# A nanobody against the ribonuclease P protein component

The target is the ribonuclease P protein component from Bacteroidota: MWIEKTIPIKMNKVSTLNRLKGKELIDALFRKGTVRRSKHLLLKVLEAKESETVLYVGVSVPKRNFKRAVDRNKIKRQLRIALKNAEENIPFSGACMLIYTGRKHPLTSELVEGVKELFGQSNSVD

The starting nanobody, numbered sequentially along its chain: QVQLVESGGGLVQAGGSLRLSCAASGSIEDFYLIGWYRQAPGKQRELVAAIFADDDTIYADSVKGRFTLSRDNAKNTVYLQMNSLKPEDTAVYYCNVWYYRNYWGQGTQVTVSS

In silico complex, binder last:
């Protein structure tokens, strides 16, 4: 049987996930979203139940741990690469904020592993 | 546990200025999001301004150019400078931080008379 069609929605585009912007979505994320943690990463998640194609993503590197903007921007780029490499493991759409909580410059491979771990967790919250 | 205490509210004529302060019991460098919200009578609470841990900021469109959010890490205090105030800015203003959960201040009343 020769079937070429049948892409699950999460497989269609490898574009950078849409950038998280706007006060309403950020407010909703931080009011209603849930938290997931791994060794050096924190993920705040607001799942959209009806949209299955777009995840709005923000990345953040605290100034407390990296005073120079050059260093923060490099790590932010690595976080975005890690999200792209883990894209097939993203089980939901909606909004999220990925925060690097480490104090040392990470390897991108470490970030990929951490991001996959975060997306594999359940949304149990109290 | 984070405690937040707002101050600086009051009555001001349209066109005037106020500076709100929010003193935190812990280091504000630890918080992942710090923001100001407001709630006018009969309306839902809305985000006015927020600052992220990397110092990136966002503002509601209605206050851009008039309100400035800043922080003093040494004093663990966040400020909202409100200029060119309008009657529409009348509300209770709340300080908020997110650090694994949301923490709120008690609120401070701002009343702008015409």
């Amino acid at each position: 049987m020769w079937i070429e069609k049948t892409i699950p929605i999460k497989m269609n585009k490898v574009s950078t996930l849409n950038r998280l912007k706007g006060k309403e979505l950020i407010d909703a994320l931080f009011r209603k979203g849930t938290v997931r943690r791994s060794k050096h990463l924190l993920l705040k998640v607001l799942e959209a139940k009806e949209s299955e194609t777009v995840l709005y993503v923000g990345v953040s590197v605290p100034k407390r741990n990296f005073k120079r903007a050059v260093d923060r921007n490099k790590i932010k780029r690595q976080l975005r690469i890690a999200l792209k490499n883990a894209e097939e493991n993203i089980p939901f759409s909606g909004a999220c904020m990925l925060i690097y909580t480490g104090r040392k410059h990470p390897l991108t491979s470490e970030l990929v592993e951490g991001v996959k771990e975060l997306f594999g967790q359940s949304n149990s919250v109290d | 546990q984070v405690q937040l205490v707002e101050s600086g509210g009051g009555l001001v004529q349209a066109g005037g200025s106020l500076r709100l302060s929010c003193a935190a019991s812990g280091s504000i460098e630890d918080f992942y999001l710090i923001g100001w919200y407001r709630q006018a009578p009969g309306k839902q609470r809305e985000l006015v301004a927020a600052i992220f841990a990397d110092d990136d900021t966002i503002y509601a469109d209605s206050v851009k150019g008039r309100f400035t959010l800043s922080r003093d890490n040494a004093k663990n205090t966040v400020y909202l400078q409100m200029n060119s105030l309008k009657p529409e800015d009348t509300a209770v203003y709340y300080c908020n931080v997110w650090y694994y959960r949301n923490y709120w201040g008690q609120g401070t009343q701002v009343t702008v008379s015409s």

Every structure and binding outcome described here is a computational prediction rather than a measurement.

## The CDR2 and CDR3 loops

The binder's A53, in CDR2, rests against the target's P62 and forms a backbone hydrogen bond with K63. If you try A53->W, what would you expect for binding? A large predicted decline. The variant has no reliable modelled placement, probably because tryptophan needs far more room than this site offers. The starting sequence remains the working design.

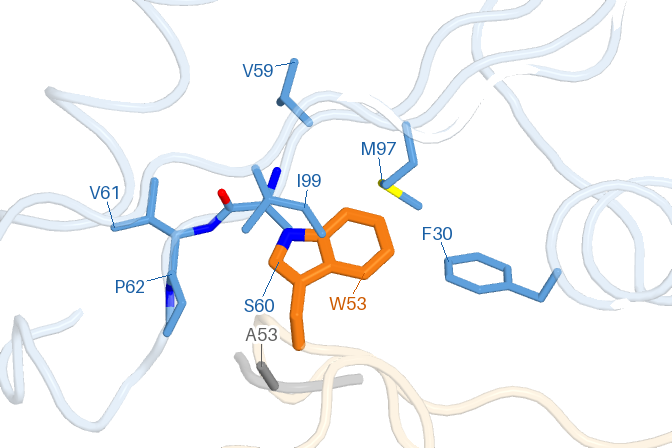
A53->W overlaid on the earlier pose near S60, P62 and M97, with the old side chain gray, the new one orange and target residues blue. Here and below, any dashes link polar atoms that lie close in one sampled model; some don't hold up in repeat predictions, and the text doesn't count them.

In CDR3, W98 lies against the target's F30, V35, L42 and K44. Would W98->Q make a stronger or a weaker candidate? Much weaker, the prediction says, so tryptophan stays. Again no dependable pose emerges. A smaller, polar glutamine presumably cannot cover this largely hydrophobic patch as the broad indole ring does.

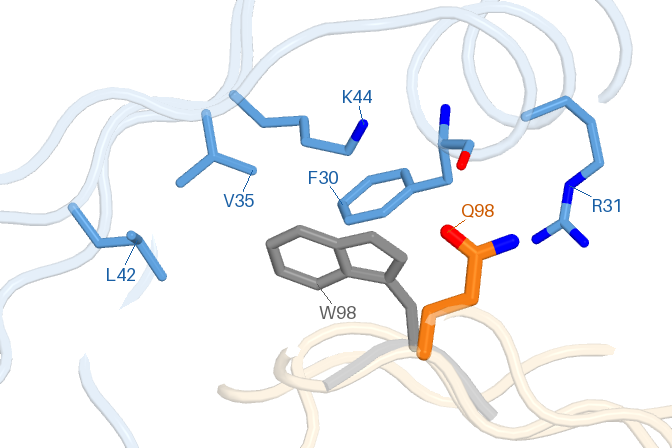
W98->Q overlaid on the earlier pose, near the target's F30, V35, L42 and K44.

Further along CDR3, N102 hydrogen-bonds to the backbone of the target's F30. Does N102->D improve predicted binding? Yes, greatly, and it joins the working design. The aspartate only grazes F30 and R31, so direct contacts do not explain the gain. A negative charge may simply suit a surface so rich in lysine and arginine.

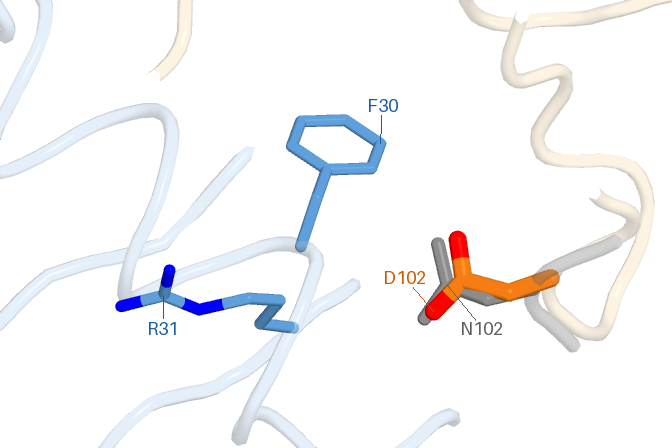
N102->D beside the target's F30 and R31.

## CDR1 and its CDR2 neighbors

The binder's D30, in CDR1, forms a salt bridge with the target's R64, while D54, in CDR2, leans on K76 and pairs with its charge. What would you anticipate from D30->V and D54->E together? A predicted improvement, and both carry forward.

V30 gives up the salt bridge and rests against R64. E54 keeps the bridge to K76, nestles against S60, V61 and K63, and hydrogen-bonds to S60 and the V61 backbone. The binder's A53 also shifts, trading P62 and K63 for contact with M97 and a backbone hydrogen bond to K76. Glutamate's extra reach may help, but neither substitution is tested alone, so neither can take the credit.

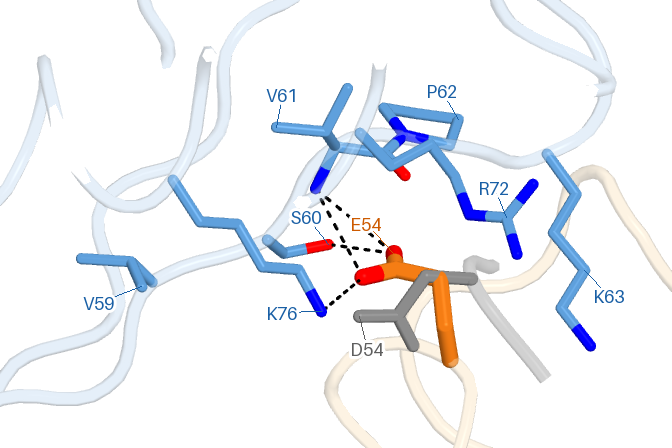
D54->E among the target's S60, V61, K63 and K76.

Y32, in CDR1, sits against the target's L42, P62 and I99. Is the Y32->N variant a stronger or a weaker candidate? Far weaker in the model, and it is dropped. Asparagine hydrogen-bonds to S60 and touches M97, but leaves all of tyrosine's partners behind. The binder also loses the bonds from E29 to K67, A53 to K76 and E54 to S60. A small polar group seems a poor replacement for a ring spanning nonpolar residues.

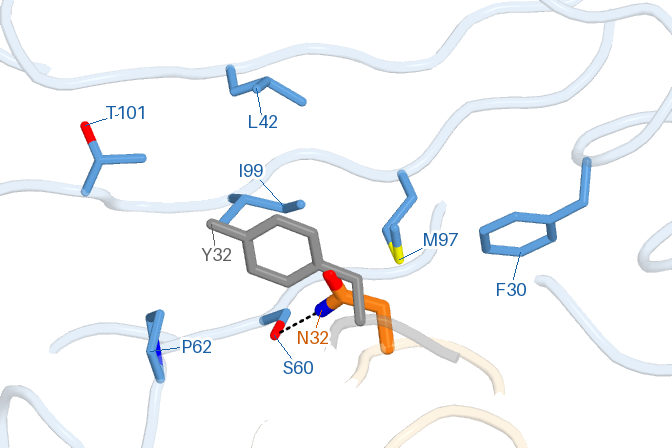
Y32->N near the target's L42, S60, P62, M97 and I99.

Does Y32->L, replacing that same ring against L42, P62 and I99, represent an improvement? No, a predicted regression, so tyrosine stays. Leucine keeps I99 and finds F30 and M97, but misses L42 and P62, and the links from E29 to K67 and A53 to K76 vanish again. Together, these rounds suggest that hydrophobic character helps here but tyrosine's size and shape matter too.

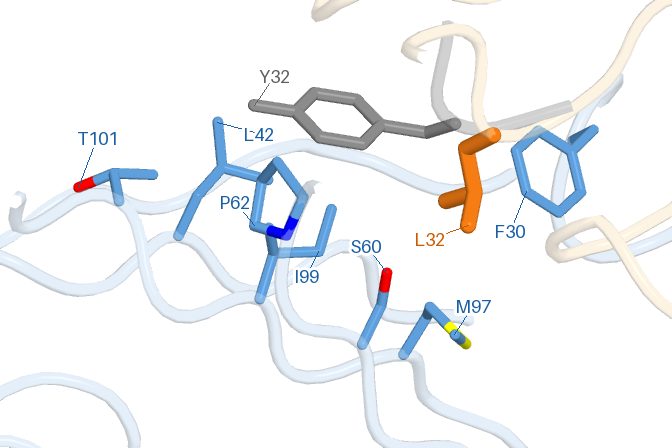
Y32->L near the target's F30, L42, P62, M97 and I99.

## Along CDR2

The binder's F52 touches the target's I26 and M97. If you try F52->M, what happens to binding? It is predicted to fall sharply, and phenylalanine is retained. Methionine reaches the same partners, yet A53 loses its hold on K76 and M97, and E54 its hydrogen bond to S60. The rigid ring may brace the loop in a way a flexible chain cannot.

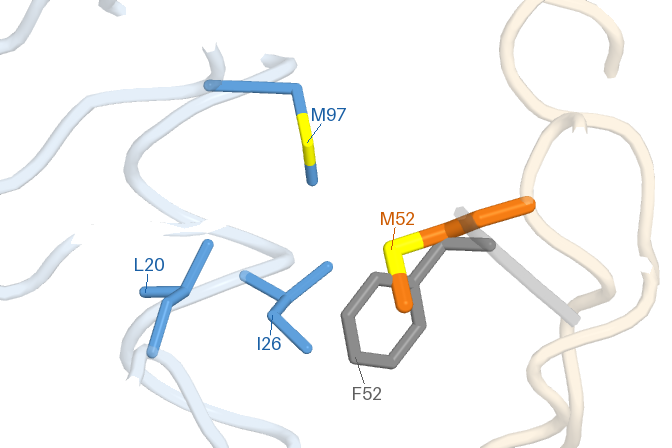
F52->M beside the target's L20, I26 and M97.

I58 meets the target's G22, K23 and I26, at the start of a helix. Would I58->T be a stronger or a weaker candidate? Stronger, by prediction, and it enters the working design. Threonine still contacts K23 and I26 and adds a hydrogen bond to the K23 backbone. Backbone groups at the start of a helix often lack partners, which may be why a compact side chain with a hydroxyl suits the spot.

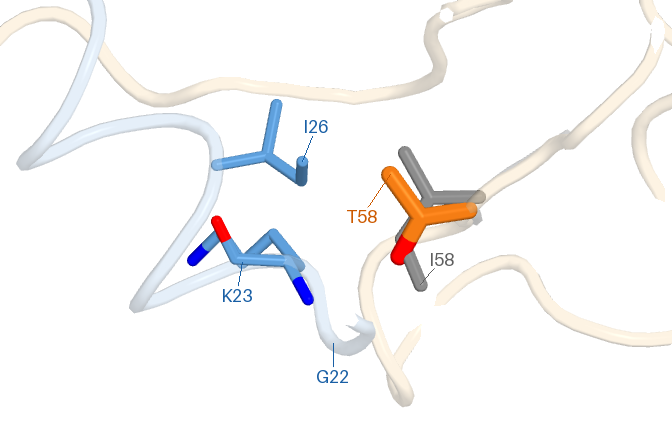
I58->T beside the target's G22, K23 and I26.

Next door, Y59 only brushes the target's K23. Does Y59->L improve binding? No, predicted binding is neither better nor worse, and the working design keeps tyrosine. Leucine is just as marginal a neighbor to K23, suggesting that this side chain adds little to the interface.

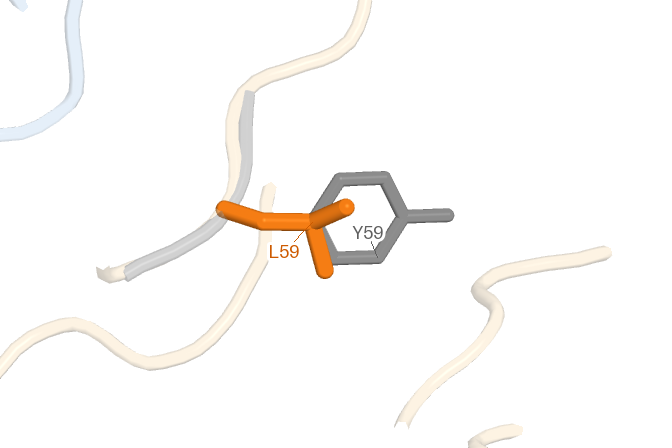
Y59->L, with no target residue near enough to be drawn.

The binder's D55 forms a salt bridge with the target's K63. What would you expect from D55->S? Essentially no predicted change, so aspartate remains. Serine makes no lasting contact with the target. The lost bridge is apparently dispensable, as charge pairs can be when water competes for both partners.

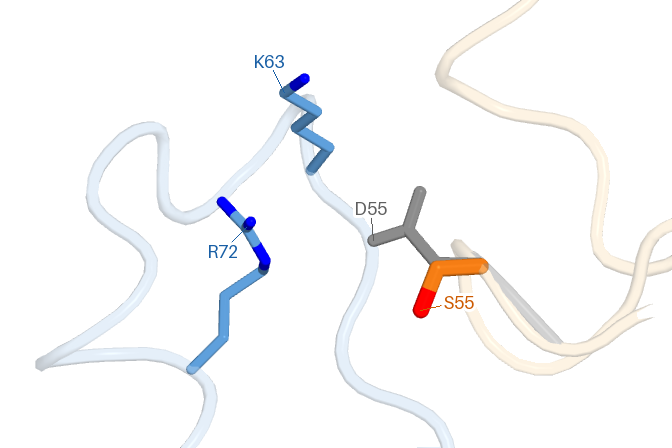
D55->S near the target's K63 and R72.

A53 now touches the target's M97 and hydrogen-bonds to K76 through its backbone. Is A53->D a stronger or a weaker candidate? Much weaker, according to the prediction, and it is set aside. Aspartate forms a salt bridge with K76, and E54 gains another with R72, but E54 loses its grip on S60 and the V61 backbone. As with tryptophan, something larger than alanine seems to fit badly, and new charge pairs do not compensate.

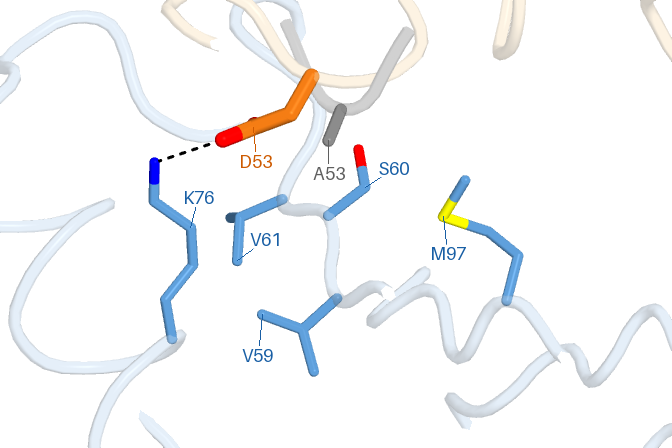
A53->D near the target's S60, V61, K76 and M97.

## The CDR1 side of the interface

The binder's V30 rests on the target's R64. Does V30->L represent an improvement? No, the model gives a regression, and valine stays. Leucine still touches R64, but contacts slip elsewhere: Y32 with L42, A53 with K76 and A60 with K23. The longer side chain may nudge the whole binder out of position.

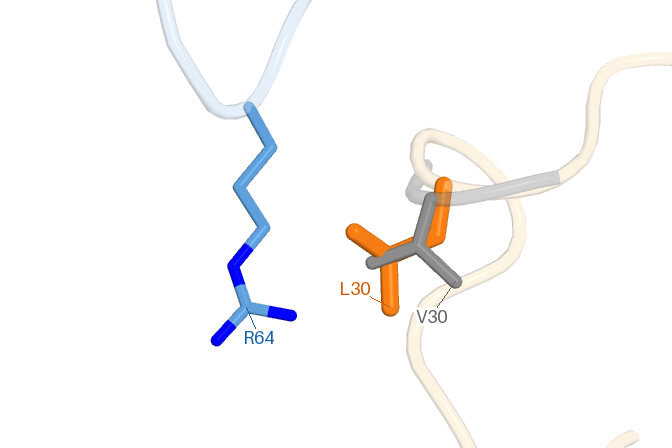
V30->L beside the target's R64.

L33 sits against the target's F30. If you try L33->W, what outcome would you anticipate? A predicted decline, so leucine is kept. Tryptophan touches I26 as well as F30, and the binder gains a salt bridge from D61 to K23 and a hydrogen bond from N96 to R31. However, Y32 parts from P62, L47 from K23 and A53 from K76. The added bulk probably wins new contacts at the expense of the existing fit.

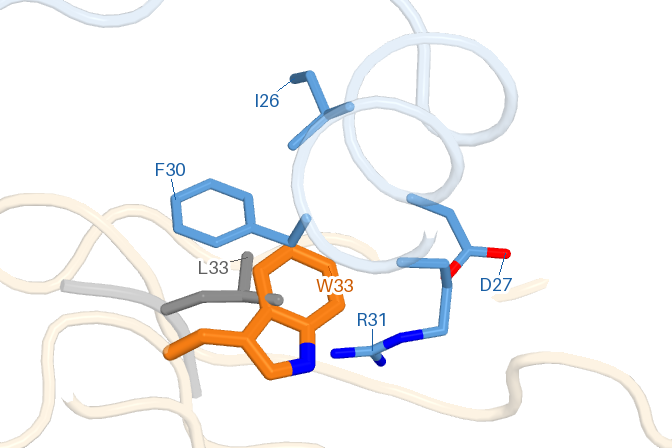
L33->W near the target's I26, D27, F30 and R31.

## Contacts from CDR3 and CDR2

Y99, in CDR3, hydrogen-bonds to the target's R64. Would Y99->P make a stronger or a weaker candidate? Far weaker in the prediction, and it is not adopted. Proline has no persistent target contact. E29 gains a backbone hydrogen bond to R64 but loses K67, while V30 leaves R64 and A53 loses K76. Besides removing the hydroxyl, proline restricts the backbone and may distort the loop beside W98.

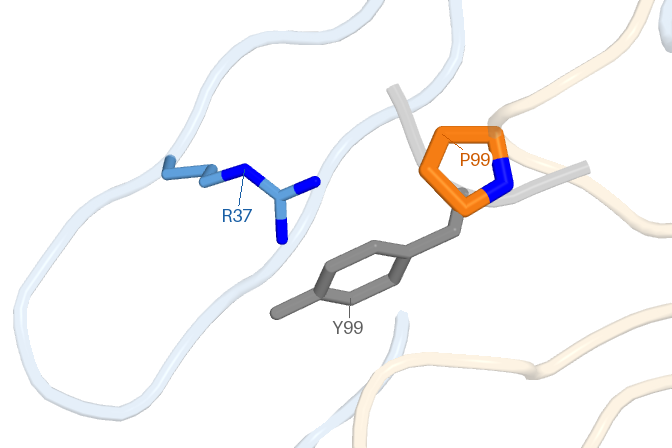
Y99->P near the target's R37, with the old binder overlaid on the new pose.

Back in CDR2, A53 still contacts the target's M97 and K76. Does A53->Y improve binding? No, it brings a large predicted regression, and alanine stays. No trustworthy pose is found. Tryptophan, aspartate and tyrosine all fare badly here, which points to a tight space against the target's strands.

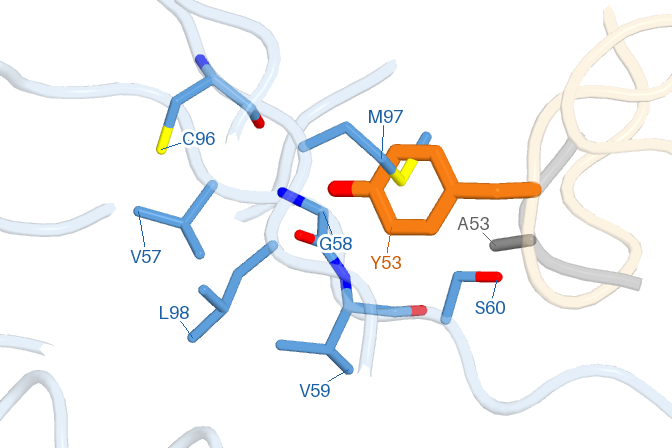
A53->Y overlaid on the earlier pose, near the target's V59, S60 and M97.

T58 touches the target's K23 and I26 and hydrogen-bonds to the K23 backbone. What would you expect from T58->W? A steep predicted decline, so threonine stays. The model cannot place this variant with any certainty. Tryptophan removes the hydroxyl and probably crowds a site that accommodates the smaller isoleucine and threonine.

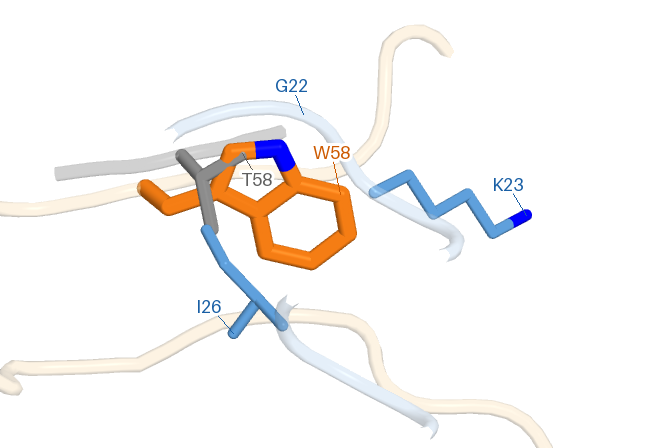
T58->W beside the target's G22, K23 and I26.

## What this target wants

The best design overall carries D30->V, D54->E, I58->T and N102->D: QVQLVESGGGLVQAGGSLRLSCAASGSIEVFYLIGWYRQAPGKQRELVAAIFAEDDTTYADSVKGRFTLSRDNAKNTVYLQMNSLKPEDTAVYYCNVWYYRDYWGQGTQVTVSS

It is predicted to bind far better than the starting nanobody, with a confidently modelled interface in which D102 now forms a salt bridge with the target's R31.

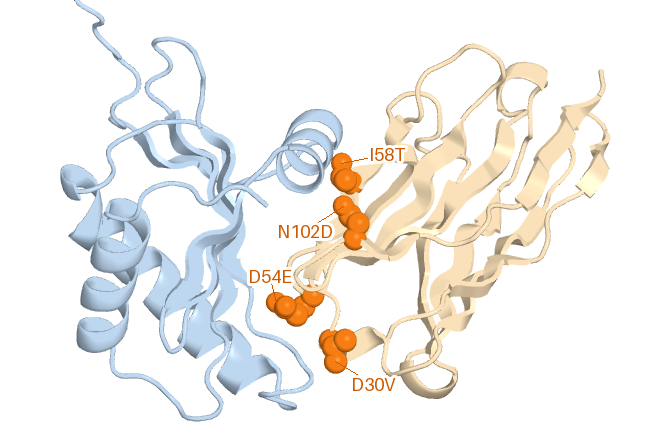
The final complex, with the target pale blue, the binder pale orange and the side chains that differ from the start as orange spheres.

The predictions favor aromatic side chains over the target's hydrophobic patches: the binder's W98 on F30, V35 and L42, Y32 on L42, P62 and I99, and F52 on I26 and M97. Around these they favor modest sizes, with alanine at binder position 53, valine over leucine at 30, leucine over tryptophan at 33, and threonine at 58, where it can bond to the target's backbone.

Well-placed acids suit this basic target in the models, notably D102 near R31 and E54 between S60 and K76, though E54 is only tested alongside V30. The binder's Y99 supplies a hydrogen bond to R64, while positions 55 and 59 tolerate the substitutions tried.

The predictions argue against replacing the aromatic anchors, adding bulk at 30, 33, 53 or 58, and putting proline at 99. They also discourage chasing a new salt bridge when it costs the close fit of neighboring residues.